# Changing a minibinder against a Nocardia PemK/MazF family toxin

The binder covers a surface made mostly of strands and loops, where a patch of valines and a proline lies among polar and charged side chains. This surface belongs to a type II toxin-antitoxin system PemK/MazF family toxin from Nocardia. The binder is a helical minibinder of 83 residues. None of these designs has been made or tested, so all structures and outcomes are computed.

Target sequence: MTPKQGQIWTSTSRLTNETTRVAIVDSDLIAQARQRVIVAPVRPIREVPTALQLLTATAPDGQAVAIYDLVIVAKDTLTEHVGDLSSDALEQVKVALRARFDL

Starting binder sequence: SKEFEDLYNEFHSDLSMLAFSEAERRVKRAALKEGLRLVERRVREAGSGELEVVLEIAEEAFREVFRAARREVERLRREAAAQ

Predicted structure:
Amino acid sequence: MTPKQGQIWTSTSRLTNETTRVAIVDSDLIAQARQRVIVAPVRPIREVPTALQLLTATAPDGQAVAIYDLVIVAKDTLTEHVGDLSSDALEQVKVALRARFDL
Amino acid sequence: SKEFEDLYNEFHSDLSMLAFSEAERRVKRAALKEGLRLVERRVREAGSGELEVVLEIAEEAFREVFRAARREVERLRREAAAQ
């Protein structure tokens, strides 16, 4: 199963067995072509520092996509597709990326 | 080797998922350095550069360093909550 931009997955480390929720940020072309993919953690919105609120996107169930904390993970650590960002949320991801990189 | 790079990248990703604040990011940066230093020292002490030996040492070292980093991040969060 190939991860696609805007999908929410669980990521489980083979090294530490830590499991986290992440949203796929890379384009579908990059996610398909590469072994590693850029993701953003999905975490409860109350855990987002006030100063970084503009670098988030809305995720389901009171969560936020933390664009301020982009991480690169191996695709084979993506264990379960558990949800999808709405089209509005994916647009928020793009806005947050532009703000993060001053584009 | 490719296998070592994959293991290091897992370690790096785990630390990145752990660290949110600037103080916690300093813990991540220190842990990355300590992980490599510990692997280098233990490989030297083992007297073997065989891939299987190096990977076993690295896996154990990275886990130890990750657990220590997680404890330090948890301590920082408790300290911040008490402020």

Each step makes one change to the best design so far, called the incumbent, and is compared with it.

1. What does L7A, a shorter side chain in the binder's first helix, do to the complex? It is computed to be neutral, and the starting design remains the incumbent. Leucine only grazes target L15, and alanine does the same, so there seems to be little packing to lose. Elsewhere, binder E10 gains a hydrogen bond to the backbone of target R14 and binder E59 settles against target L15, with no net benefit.

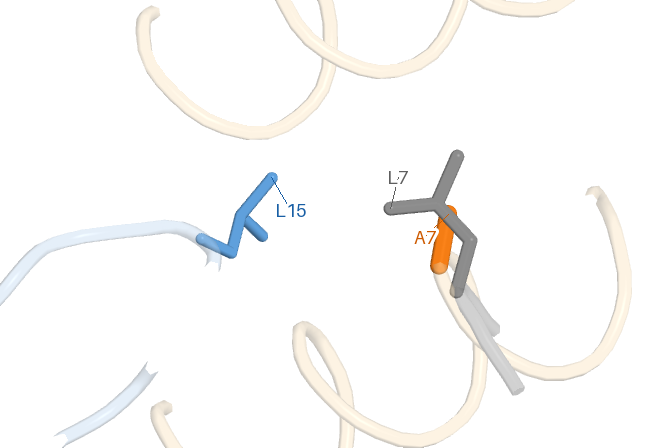
L7A beside target L15, with the old side chain in gray, the new one in orange and the target residue in blue. The close-ups each come from a single predicted structure, whose polar contacts are dashed; the text goes by what most predictions agree on, which may be fewer bonds.

2. How does N9D, which adds a negative charge to the first helix, fare? By the model, the variant is about as likely to bind as the incumbent, so N9 stays. An aspartate could in principle pair with target R36, but here both side chains only brush that arginine. A nearby opposite charge does not guarantee a salt bridge.

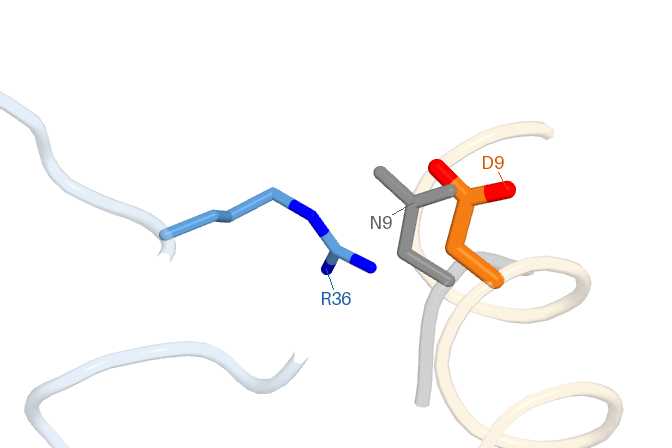
N9D shown with target R36.

3. What follows from F66Y, which adds a hydroxyl to a ring in the third helix? Predicted stability is essentially unchanged, and F66 is retained. Both rings lie against target T16 and E18. Tyrosine adds a hydrogen bond to that glutamate, and binder E10 gains one to the backbone of target R14. Such bonds may only repay the cost of taking polar groups away from water.

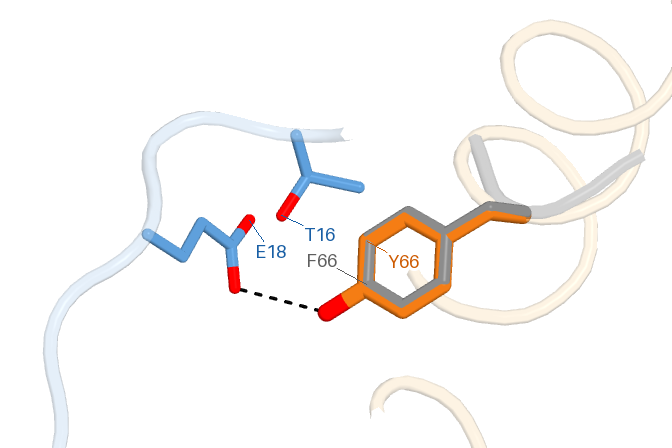
F66Y shown with target T16 and E18.

4. And what of F66H, a smaller, more polar ring at the same position? This change is computed to be unfavorable and is dropped. Whereas phenylalanine rests on target T16 and E18, the histidine variant cannot be placed reliably, so its contacts are unknown. Since tyrosine is tolerated, a reasonable inference is that the site prefers the broad, nonpolar face of a six-membered ring.

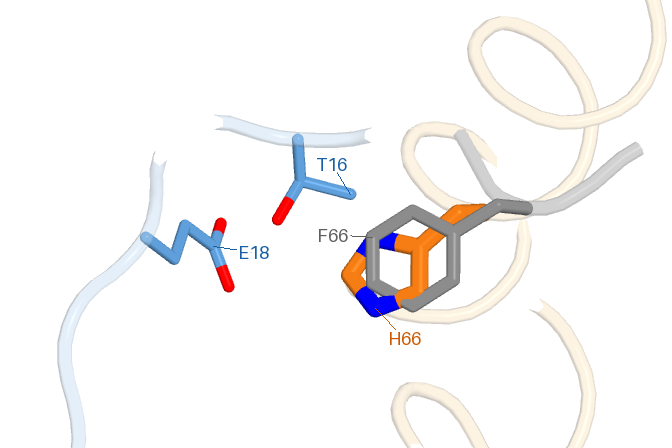
F66H shown with target T16 and E18.

5. Does R25K, trading one positive side chain for another in the second helix, make a difference? It is predicted to stabilize the complex, and the variant becomes the incumbent. Arginine and lysine each form a salt bridge with D69, in a target loop, so the contacts do not explain the gain.

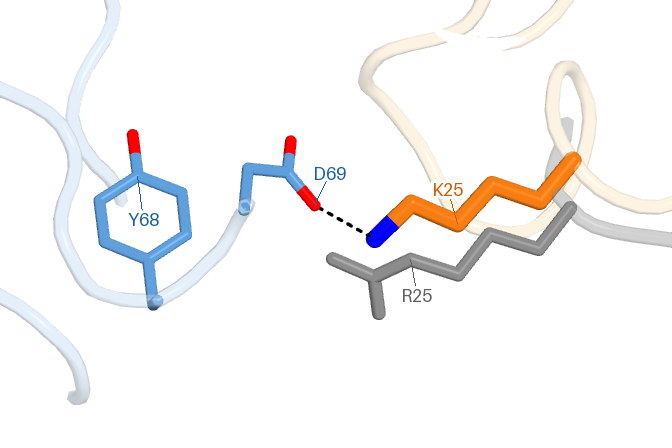
R25K shown with target Y68 and D69.

6. What happens when R63E reverses a charge in the third helix? The variant is far less likely to bind, by the model, and R63 stays. The arginine lies against target L15 and hydrogen bonds to its backbone, while the glutamate variant has no dependable modelled arrangement. Glutamate is shorter and oppositely charged, and either difference could matter at this loop.

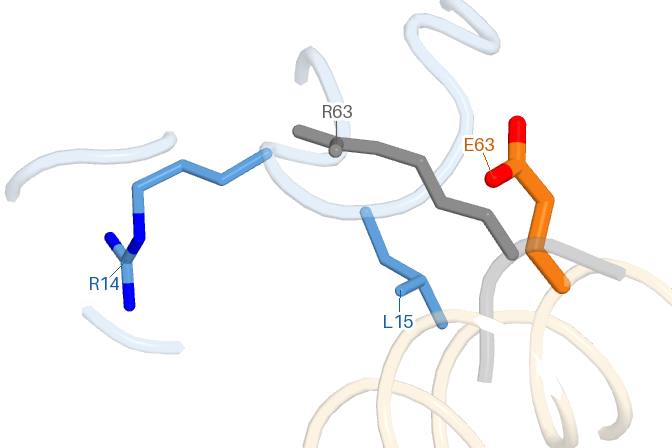
R63E shown with target R14 and L15.

7. How does the complex respond to K2R, near the beginning of the first helix? The computed effect is negligible, so the incumbent keeps K2. This lysine hydrogen bonds to target Q35 in the starting design, but it only skims that residue in the incumbent, as does arginine. The position appears to be peripheral.

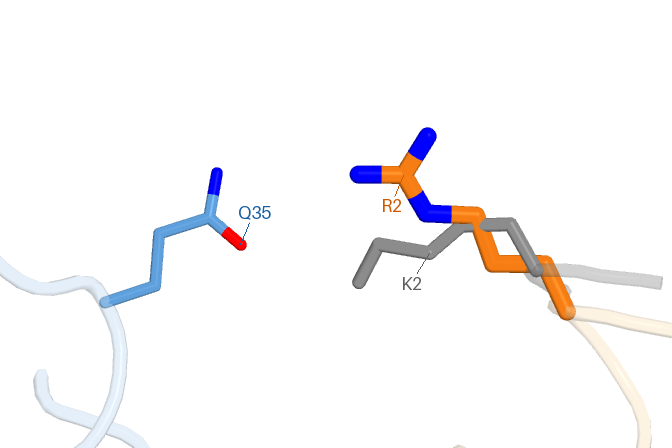
K2R shown with target Q35.

8. What comes of F66K, which puts a flexible, positive side chain in place of the third-helix ring? It is predicted to destabilize the complex greatly and is discarded. Phenylalanine covers target T16 and E18, and although lysine might seem a natural partner for that glutamate, the variant finds no trustworthy placement. Together with the tyrosine and histidine results, this suggests that aromatic packing matters more here than matching charge.

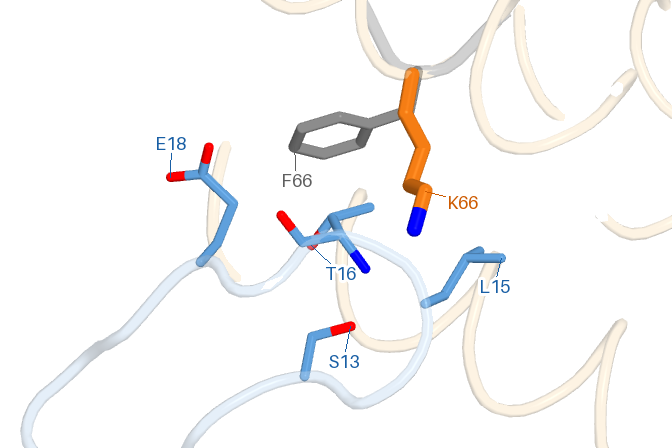
F66K, laid onto the earlier design's pose, shown with target S13, L15, T16 and E18.

9. Where does K25H, a shorter and mostly uncharged residue in the second helix, leave the design? It is about equally likely to bind, by the model, and K25 remains. The lysine's salt bridge with target D69 gives way to a marginal contact. That bridge therefore seems dispensable, and lysine's earlier advantage over arginine probably has another source.

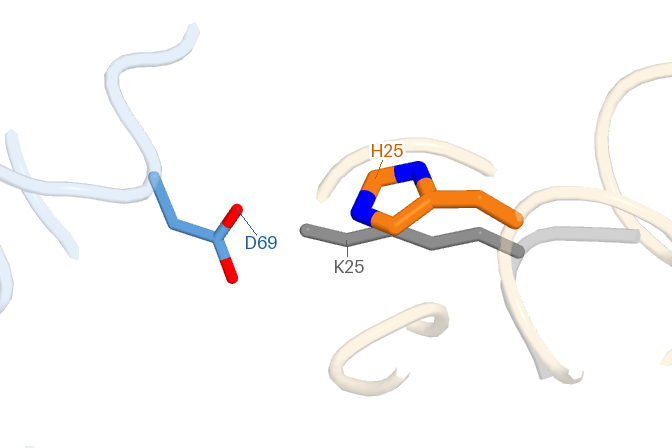
K25H shown with target D69.

10. What is the effect of M17F, which brings an aromatic ring into the first helix? The change is computed to be favorable and is carried forward. In the incumbent, methionine contacts target T20, V22 and V71. Phenylalanine keeps these partners and also reaches target P41 and V73. A broad, rigid ring plausibly covers this largely nonpolar patch of strands more fully than a slender, flexible chain.

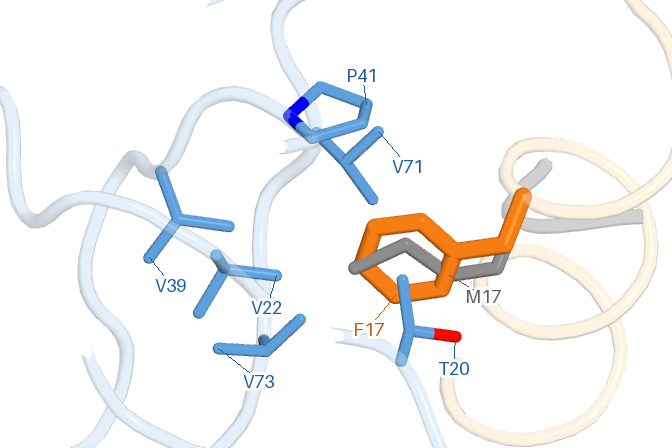
M17F shown with target T20, V22, V39, P41, V71 and V73.

11. How does E59M, replacing an acid in the third helix with a nonpolar side chain, turn out? It is computed to be strongly unfavorable, so E59 is kept. The glutamate makes only glancing contact with target L15, and the methionine variant cannot be positioned with any certainty. These contacts do not account for so large a loss.

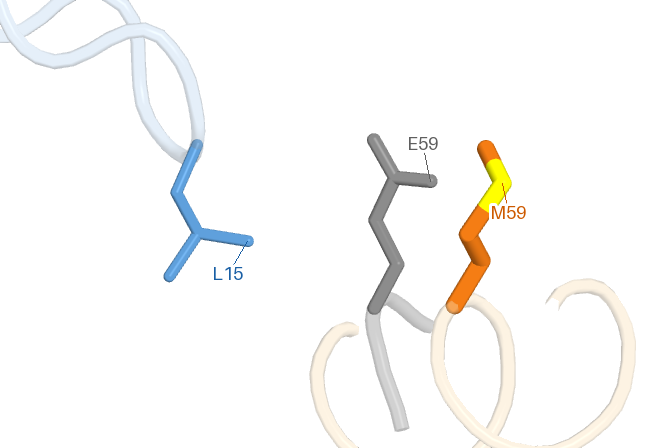
E59M, laid onto the earlier design's pose, shown with target L15.

12. What does E10V, a short, branched residue in the first helix, bring? It is predicted to destabilize the complex, and the incumbent stands. Glutamate hydrogen bonds to target S13 and the backbone of target R14, while nestling against target S13 and L15. Valine hardly reaches these residues, and its side chain cannot form hydrogen bonds. The binder's own S13 also loses its bond to the backbone of target I72, suggesting that the disturbance spreads.

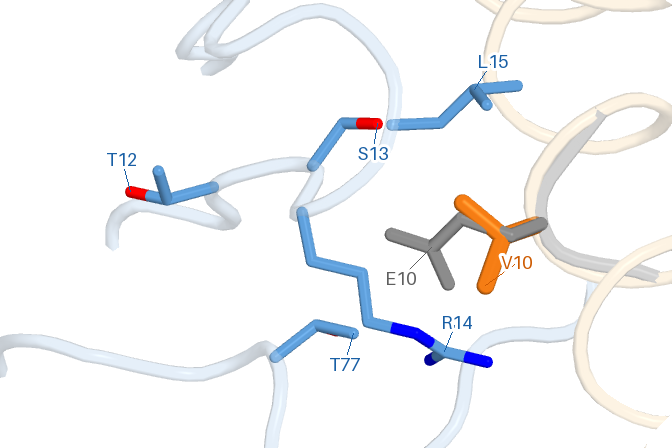
E10V shown with target T12, S13, R14, L15 and T77.

13. What happens with F20H, which makes a ring in a binder loop more polar? By the model, this variant is more likely to bind, and it takes over as the incumbent. Phenylalanine leans on target R43, and histidine preserves that contact while adding a hydrogen bond to it. A ring nitrogen can accept a bond from arginine, which may explain the gain, even though binder E10 loses its packing against target S13.

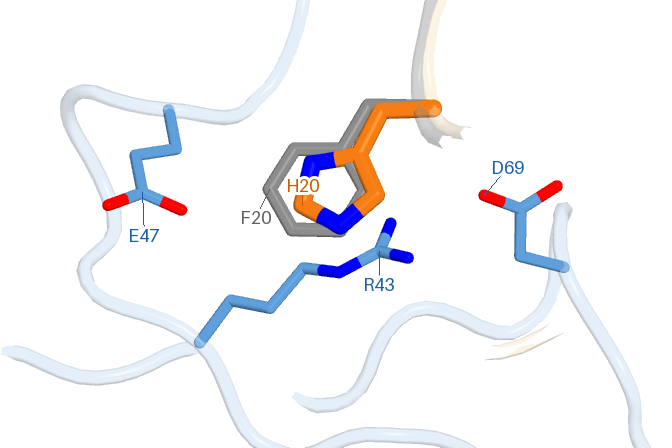
F20H shown with target R43, E47 and D69.

14. Does R63K, exchanging arginine for lysine in the third helix, alter the picture? The change is computed to be roughly neutral, and R63 is retained. Lysine still lies along target L15 but lacks arginine's hydrogen bond to the backbone. That bond thus looks optional, and the large loss with glutamate more likely reflects charge or reach.

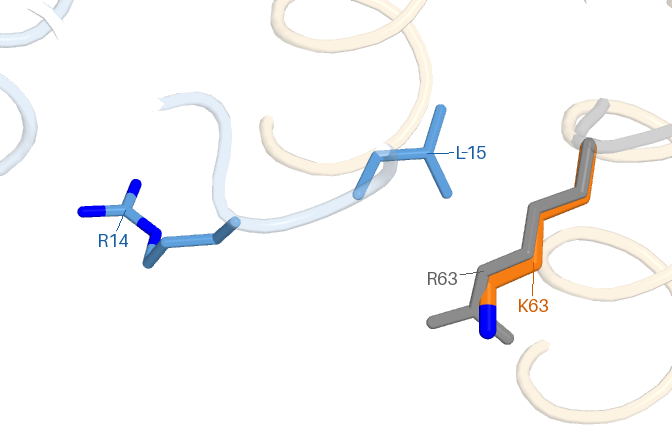
R63K shown with target R14 and L15.

15. How about R70K, the same exchange farther along the third helix? This one is predicted to stabilize the complex and joins the incumbent. Both side chains form a salt bridge with E18, on a target strand, so the contacts leave the preference unexplained. Set beside the previous step, it shows that one kind of exchange can have different effects at different positions.

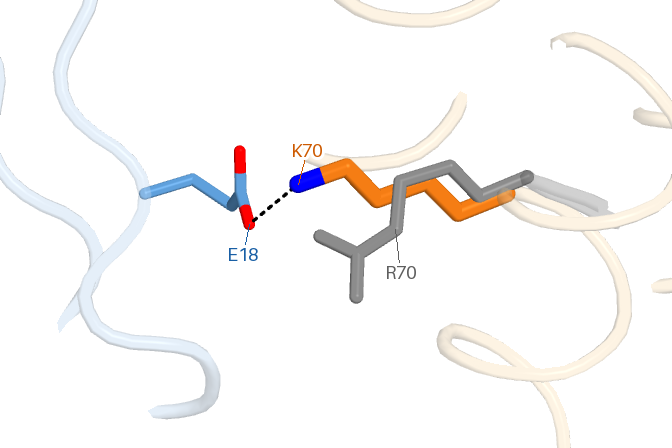
R70K shown with target E18.

16. What results when D14G removes a side chain from the first helix? The variant is less likely to bind, by the model, and is set aside. Aspartate hydrogen bonds to target S13 and T16 and sits against the threonine, whereas glycine holds no lasting contact. Glycine also tends to loosen helices. A new bond from binder R63 to the backbone of target R14 apparently does not compensate.

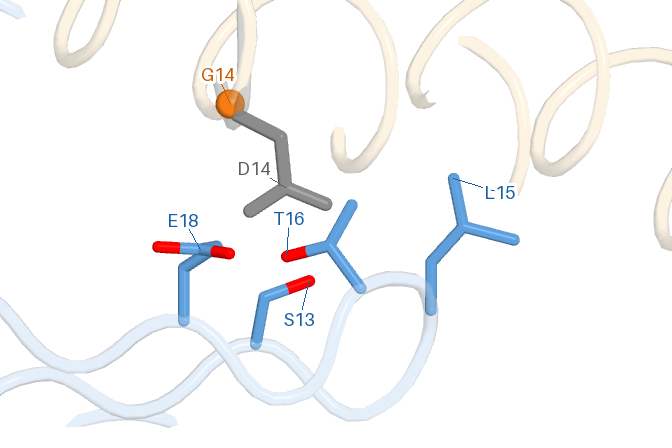
D14G shown with target S13, L15, T16 and E18.

17. And if D14W puts a bulky side chain there instead? A large destabilization is predicted, so D14 stays. Tryptophan trades the aspartate's hydrogen bonds for packing across target S11, T12, S13, E18, T19 and T20. However, the binder shifts on the target, and its F17 loses a contact with target V39 that is present in the incumbent. The new ring probably makes room for itself at the expense of the overall fit.

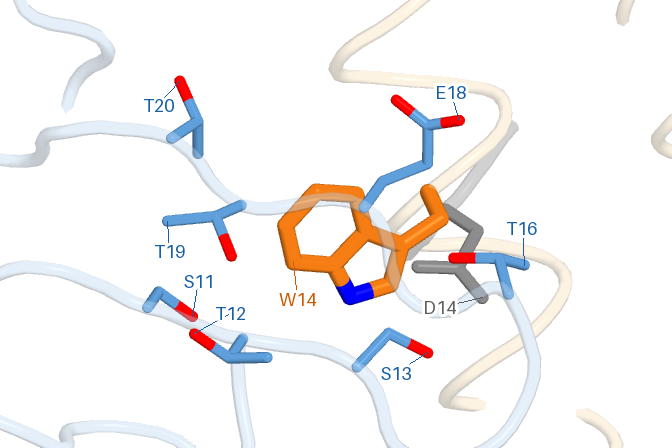
D14W shown with target S11, T12, S13, T16, E18, T19 and T20.

18. How does E10H, placing a polar ring in the first helix, compare? It is computed to be unfavorable, and E10 is kept. In this incumbent, glutamate hydrogen bonds to target S13 and forms a salt bridge with target R14. Histidine touches and hydrogen bonds to the arginine but reproduces neither original interaction. As with valine, binder S13 loses its bond to the backbone of target I72, so glutamate may help seat the whole helix.

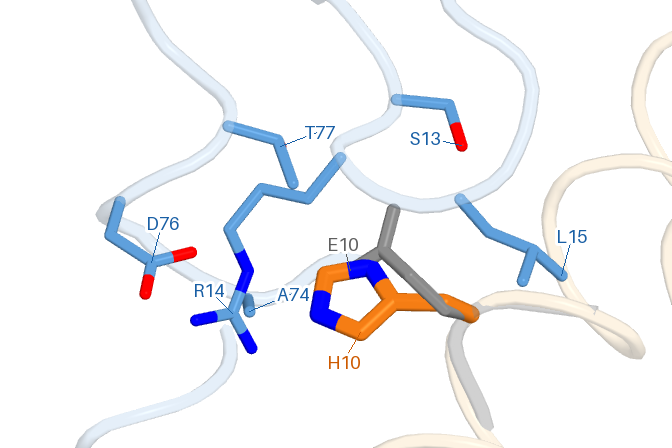
E10H shown with target S13, R14, L15, A74, D76 and T77.

The best design overall carries R25K, M17F, F20H and R70K. By the model, it is far more likely to bind than the starting design, and its interface is predicted with confidence.

Final binder sequence: SKEFEDLYNEFHSDLSFLAHSEAEKRVKRAALKEGLRLVERRVREAGSGELEVVLEIAEEAFREVFRAAKREVERLRREAAAQ

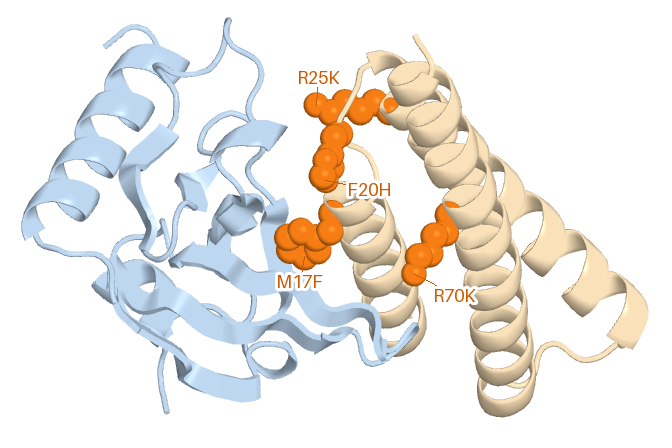
The whole final complex, with the target in pale blue, the binder in pale orange and the side chains that differ from the start as orange spheres.

For this target, the predictions favor a nonpolar anchor flanked by well-fitted polar groups. Binder F17 supplies the anchor, spreading over target T20, V22, V39, P41, V71 and V73. On the same helix, acidic side chains are preferred at binder E10 and D14, which between them engage target S13, R14 and T16, while binder S13 bonds to the backbone of target I72. In the adjoining loop, binder H20 offers target R43 both a ring face and a hydrogen bond.

On the third helix, the predictions favor arginine or lysine at binder position 63, beside target L15, which binder F11 and F62 also contact. Binder position 66 does best with phenylalanine or tyrosine over target T16 and E18. Lysine is preferred to arginine at binder positions 70 and 25, opposite target E18 and D69 respectively, although histidine serves about as well at 25.

The predictions weigh against valine or histidine at binder position 10, glycine at 14 and histidine at 66. They weigh most heavily against tryptophan at 14, glutamate at 63, lysine at 66 and methionine at 59, even though the glutamate at 59 scarcely meets the target.